# A nanobody against the helix and strand of a UPF0102 protein

Let us begin with a leucine. It sat on a strand of our target, the bacterial UPF0102 protein DespoDRAFT_02889, and offered the starting nanobody both a side chain to lean on and a backbone to pair with. The structures here were all modelled, so please take every effect on binding as a prediction rather than a measurement.

The target: MSLGGIALGKKGERAARKLLLSRGYKILESNYSTPQFEIDIIARDVDTLCFIEVKTRTGVKKGLPREGVTTAKQKKIIMGAQYYLSLNKITNTRLRFDVVEVLYKDASHTACDITVIPNAFQGS

The starting nanobody: QVQLVESGGALVQPGGSLRLSCAASGFTSIISDMRWYRQAPGKEREWVAYIILFDGSTSYEDSVKGRFTISRDDARNTVYLQMNSLKPEDTAVYYCAKLYYTPEGYPTESWGQGTQVTVSS

Predicted complex (target, then binder):
């Protein structure tokens, strides 16, 4: 049985989080959201604060993860980052916007390839 | 390269008013704020006010609260400091500054050259 869109997205996020932890990231927030924006993962990669979009795909085609994050979605992620920085009074930390692509081979969603793309877009 | 140009400094009598302007040009960042500082002769530079450009929130140093107002005009890429009820202790060079992030994600500050405000009889 294939998963619905919401369930598939959550499965992809769990896979992404496990990979990031295995690579030494410190997870600070998962599903950081309001009605106005959503950031899938906020994490530190050593001294860099990373705002991470997880893109989950099923199928036979690969696209570049950066190309799959629309300008509108990028702006929403940047807005969320501004809110997080203001609330936590962060002013002296390097920032980065990353994409993690979780690609499932087929509709069974039993195996996936995970690609981490650091600095997939910029907040400037 | 963000460039900041202050203007509006003058000699005024105690109790008078001035409006300072800070015009920004060059590269801009969505994540940024604008700040005013001042430096009196022989003293360390001190913060006066800031405005967060994301949500417009403002904050003021205690000695200027109720007398100074920071505001912005996004169409002109300009930030203002309205100074009312000026006192001799407000005499200083006033600087604007912008905190922003480079495309590489590093925090950076840019400063203007300053504008002189003198409050004297």
């Amino acid at each position: 049985m294939s998963l619905g869109g919401i369930a598939l997205g959550k499965k992809g996020e769990r896979a992404a989080r496990k990979l990031l932890l295995s690579r030494g990231y410190k997870i600070l927030e998962s599903n950081y959201s309001t009605p106005q924006f959503e950031i899938d993962i906020i994490a530190r990669d050593v001294d860099t604060l990373c705002f991470i979009e997880v893109k989950t795909r099923t199928g036979v085609k690969k696209g570049l993860p950066r190309e799959g994050v629309t300008t509108a979605k990028q702006k929403k992620i940047i807005m969320g980052a501004q809110y997080y920085l203001s609330l936590n009074k962060i002013t002296n930390t390097r920032l980065r916007f990353d994409v993690v692509e979780v690609l499932y081979k087929d509709a069974s969603h039993t195996a996936c390839d995970i690609t981490v793309i650091p600095n997939a877009f910029q907040g400037s | 390269q963000v460039q900041l140009v202050e203007s509006g400094g003058a000699l005024v009598q105690p109790g008078g008013s001035l409006r300072l302007s800070c015009a920004a040009s060059g590269f801009t960042s969505i994540i940024s704020d604008m700040r005013w500082y001042r430096q009196a002769p022989g003293k360390e530079r001190e913060w006066v006010a800031y405005i967060i450009l994301f949500d417009g929130s403002t904050s003021y140093e205690d000695s200027v609260k109720g007398r100074f107002t920071i505001s912005r005009d996004d169409a002109r890429n300009t930030v203002y400091l309205q100074m009312n009820s000026l006192k001799p202790e407000d005499t200083a060079v006033y600087y604007c500054a912008k905190l922003y992030y480079t495309p590489e994600g590093y925090p950076t500050e840019s400063w203007g050259q300053g504008t002189q405000v003198t409050v004297s009889s």

Counting sequentially along each chain, with no antibody scheme, our leucine was target L95. The binder's CDR3 ran along target T91 to L95, while CDR1 and CDR2 met the helix around Q82. We will compare each mutant with the incumbent, the best design up to that point.

## CDR3 at the strand, CDR1 alongside

The first edit was Y101L, at the CDR3 tyrosine resting against target L95. This mutant was predicted to bind worse. The model could not place it reliably, so I can only suggest that, in this setting, the loop depended on something tyrosine supplied.

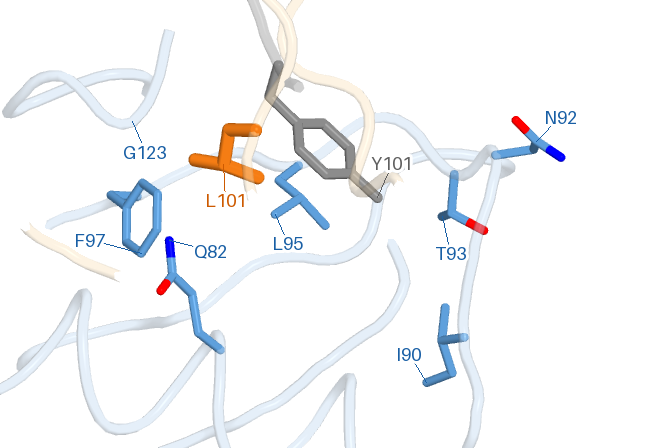
Y101L, with the old side chain gray, the new one orange, and target residues including T93, L95 and F97 blue. These views use one predicted model apiece and draw its polar contacts as dashes; only those that persist from model to model count as bonds in the text.

In CDR1, R35S shortened an arginine that only grazed target T91. By the model, binding became less likely. No dependable pose emerged, and so faint a contact does not explain the loss.

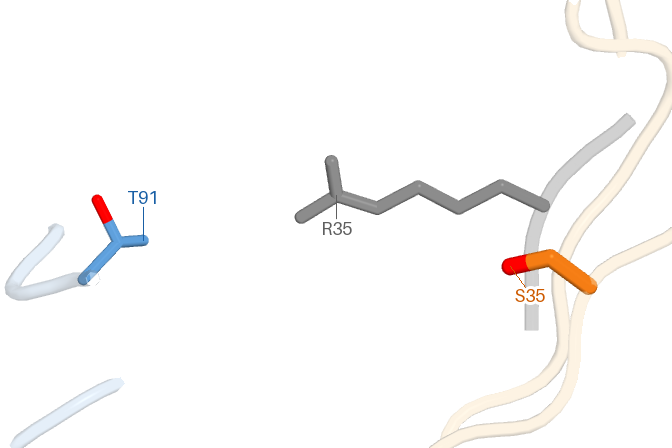
R35S beside target T91.

I30A trimmed a CDR1 isoleucine that lay against target I78 and hydrogen-bonded through its backbone to Q82. Predicted binding hardly changed, and the incumbent stayed. Alanine instead paired its backbone with that of target G123, perhaps making up for the lost contacts.

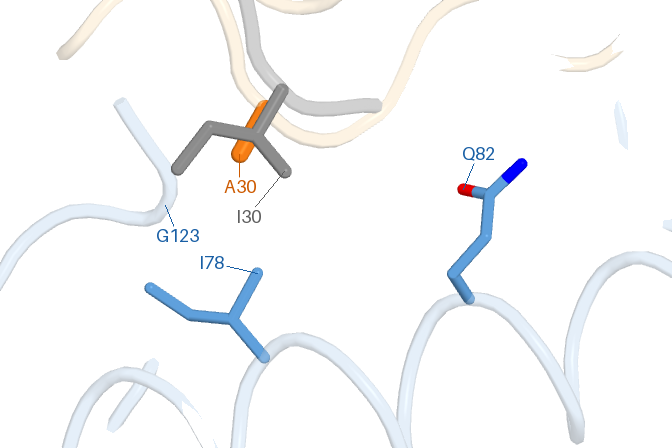
I30A with target I78, Q82 and G123.

Back in CDR3, Y101W put a larger ring where tyrosine had touched target L95. The mutant was predicted to bind about as well, and was not kept. Tryptophan retained L95, reached target L85 and T91, and hydrogen-bonded to the T93 backbone. Notice that a richer set of contacts need not improve a design.

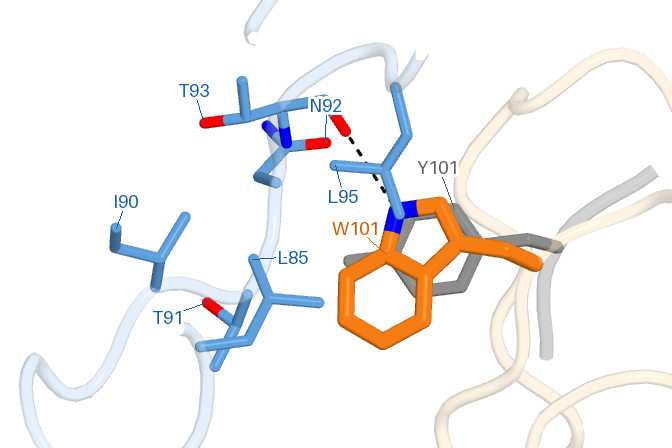
Y101W among target L85, T91, T93 and L95.

What about an acid beside an arginine? Y106E replaced the CDR3 tyrosine lying against target R94, and was predicted to diminish binding. The complex became uncertain. Possibly a flat ring served that arginine better than an opposite charge did.

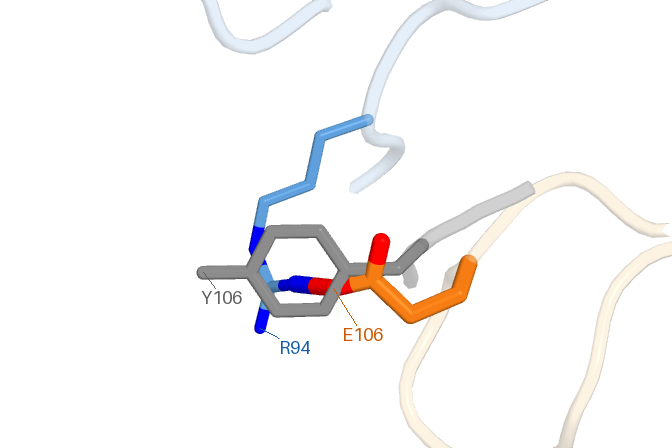
Y106E next to target R94.

E104K reversed the charge of a CDR3 residue whose backbone hydrogen-bonded to the same R94. The model found this mutant less likely to bind and gave it no settled position. Lysine has the same backbone groups, so repulsion from the arginine is a plausible cause.

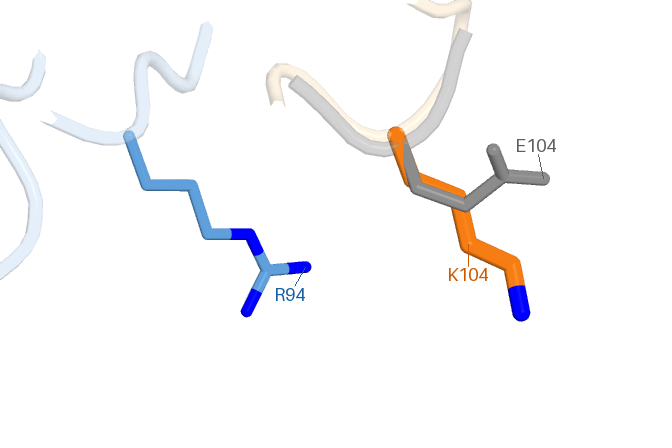
E104K with target R94.

R35H put histidine in place of the CDR1 arginine that brushed target T91. Worse binding was predicted, with no trustworthy arrangement of the partners. Histidine is shorter and usually neutral, so either reach or charge may have mattered.

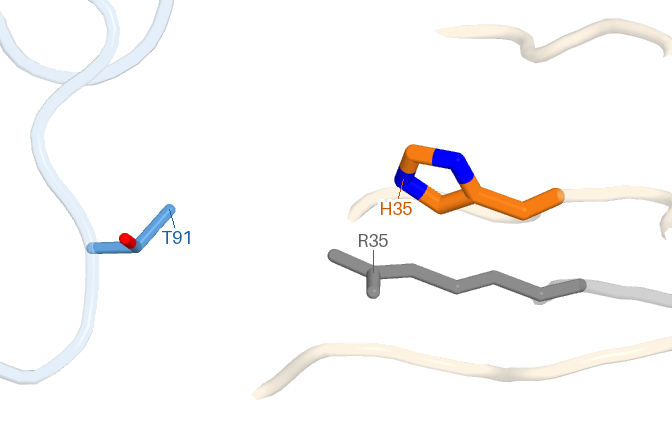
R35H near target T91.

F27N exchanged the CDR1 phenylalanine touching S124, the target's terminal residue, for a small amide. The mutant was about as likely to bind, by the model, and F27 stayed. Asparagine found no lasting partner, and binder L99 lost its hold on target T91, suggesting that neither contact contributed much there.

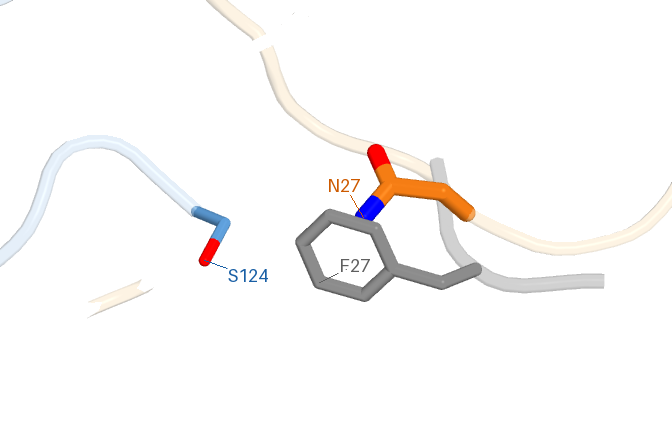
F27N and target S124.

## Along the target from T91 to L95

Y101F removed just the hydroxyl from the CDR3 ring against target L95. This edit was predicted to diminish binding, and left the pose unresolved. Tyrosine and tryptophan side chains can donate a hydrogen bond, whereas phenylalanine and leucine cannot. That may have counted in this background, although the tyrosine showed no such bond to the target.

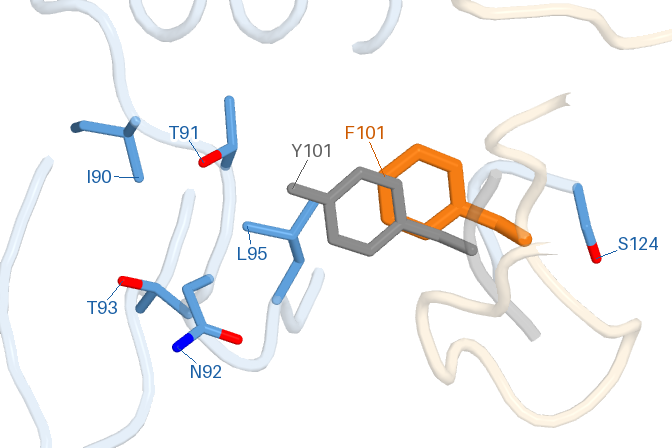
Y101F laid onto the earlier design's pose, near target T91, T93 and L95.

G105R added a long, charged side chain to the CDR3 glycine that paired backbones with target L95. The mutant was predicted to bind worse and could not be positioned with confidence. Perhaps the pairing required glycine's small size or its unusual backbone angles.

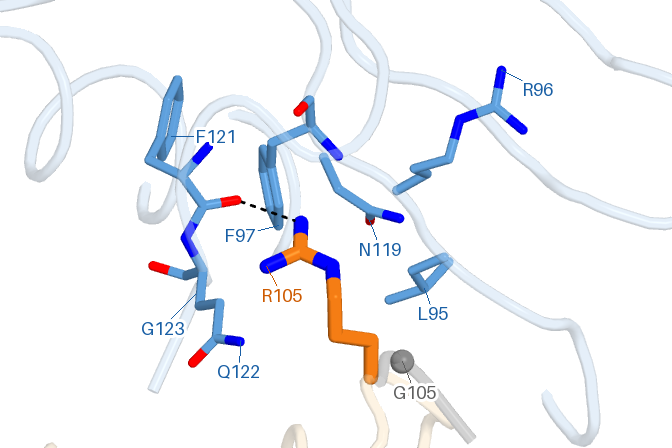
G105R among target L95, R96, F97 and F121.

With R35T, a short, branched residue replaced the CDR1 arginine at the fringe of target T91. The model again made binding less likely and offered no clear complex. Arginine apparently supplied something that serine, histidine and threonine lacked, though its contacts did not reveal what.

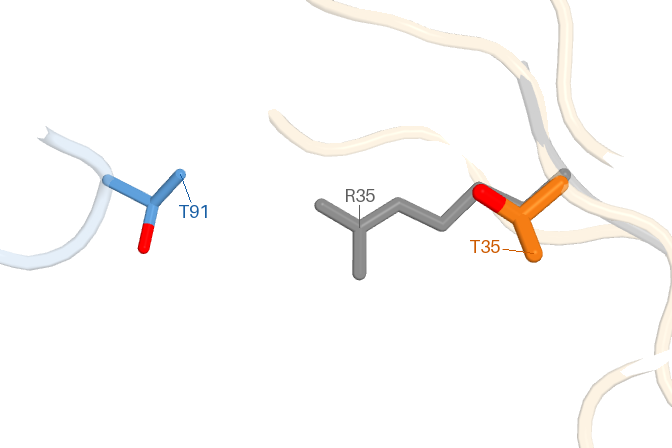
R35T superimposed on the earlier design's pose, beside target T91.

Y106I swapped the CDR3 ring on target R94 for a branched hydrocarbon. Binding was predicted to be worse, and the placement was doubtful. Taken with glutamate, this suggested a preference for the aromatic face, which can stack against arginine's flat, charged end.

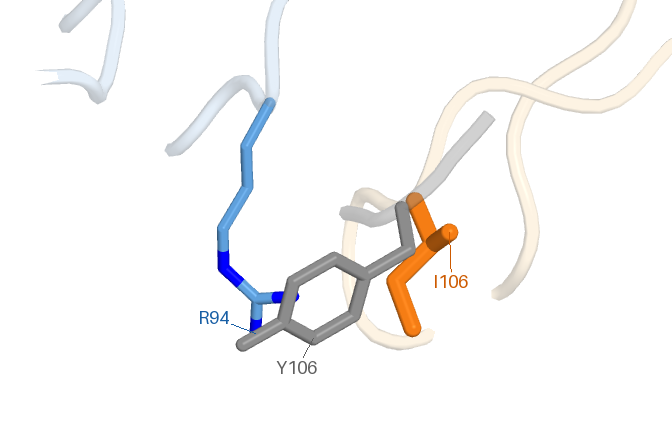
Y106I beside target R94.

P107L changed the CDR3 proline that sat against target N92 and T93. This mutant was predicted to bind far better, and became the incumbent. Leucine nestled among target L85, I90, T91 and T93, while its backbone hydrogen-bonded with the backbones of N92 and T93. Elsewhere, binder R35 gained packing against target K89 and a hydrogen bond to the I90 backbone, and binder Y50 reached target L87, although binder I31 let go of target Q82.

Why might that be? Proline restricts the backbone and lacks an amide hydrogen. Leucine probably allowed strand pairing while also covering a hydrophobic patch, though this edit could not separate the effects.

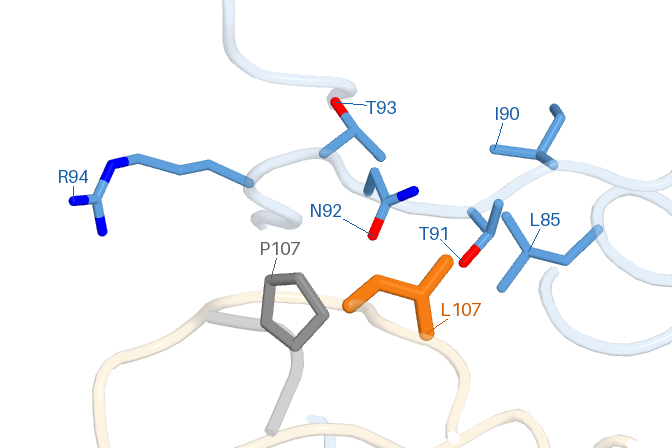
P107L with target L85, I90, T91, N92 and T93.

## The helix face and its neighbours

With L107 carried forward, I52Y enlarged a CDR2 isoleucine tucked against Q82, Y83 and S86 on the target helix. By the model, the mutant was far less likely to bind. No convincing pose remained, and I suspect the ring was too bulky for that spot.

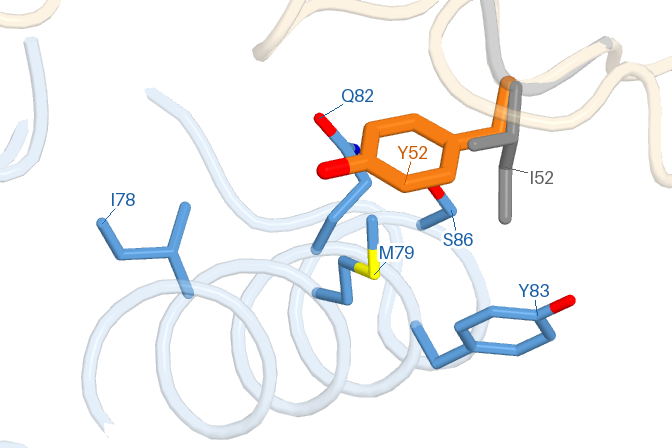
I52Y overlaid on the earlier design's pose, with target Q82, Y83 and S86.

G105D placed aspartate at the CDR3 glycine bonded to the backbone of target L95. The edit was predicted to diminish binding sharply, leaving no reliable geometry. Since both charges had now fared badly here, the likelier problem was having a side chain at all.

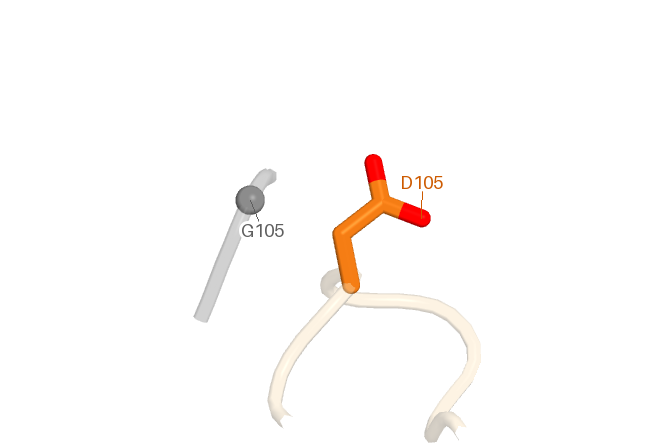
G105D, with no target residue close enough to be drawn.

Y101L was then made in the L107 background, where the CDR3 tyrosine touched target L95 and G123. The mutant was predicted to bind better and took over as the incumbent. Leucine kept those partners and added target S124. In CDR1, S29 also reached S124, and I31 traded target F97 for Q82 and L85.

Recall that the same edit had been unfavorable at the start. Perhaps, once L107 anchored the loop, a smaller residue at 101 let CDR1 settle against the helix.

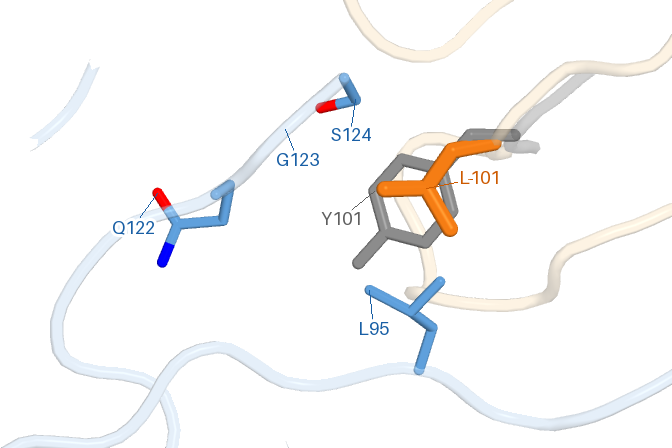
Y101L with target L95, Q122, G123 and S124.

On top of both leucines, R35Y replaced the CDR1 arginine, which now lay against target K89 and hydrogen-bonded to the I90 backbone. Far worse binding was predicted, with no well-defined complex. Tyrosine presumably could not reproduce arginine's flexible reach and charged, hydrogen-donating tip, in keeping with the other replacements here.

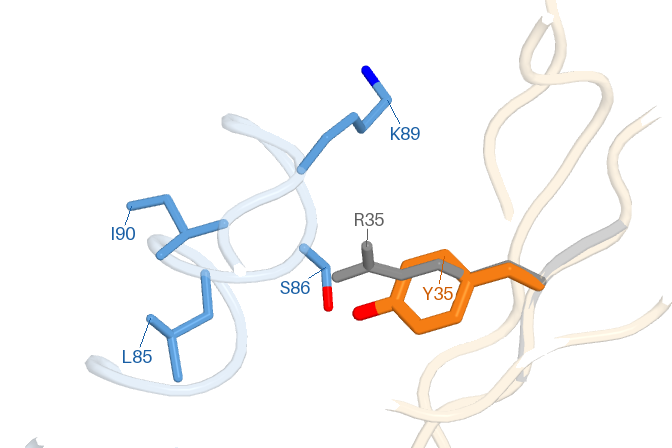
R35Y placed on the earlier design's pose, near target L85, S86, K89 and I90.

## The interface as a whole

The best design overall carried Y101L/P107L and was predicted to bind far better than the start, with a confidently modelled interface.

Its sequence: QVQLVESGGALVQPGGSLRLSCAASGFTSIISDMRWYRQAPGKEREWVAYIILFDGSTSYEDSVKGRFTISRDDARNTVYLQMNSLKPEDTAVYYCAKLYLTPEGYLTESWGQGTQVTVSS

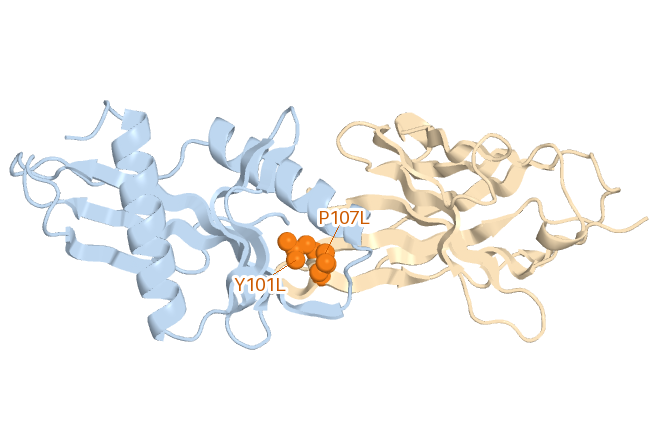
The whole final complex, with the target pale blue, the binder pale orange and the Y101L/P107L side chains as orange spheres.

So what does this target want? Above all, the predictions favored a CDR3 that paired backbones with the strand from N92 to L95. On the binder, that meant glycine at 105 and leucine at 107, with its available amide and a hydrophobic side chain between helix and strand. They also favored tyrosine at 106 and glutamate at 104 beside target R94. Leucine at 101 was preferred only once L107 was present.

Beyond CDR3, the predictions favored a compact isoleucine at binder position 52 against the helix, and arginine at 35 reaching the target loop at K89 and I90. Binder positions 27 and 30 appeared more forgiving, at least in the starting design.

They argued against proline at 107, charged side chains at 105, lysine at 104, losing the ring at 106, adding one at 52, and replacing the arginine at 35.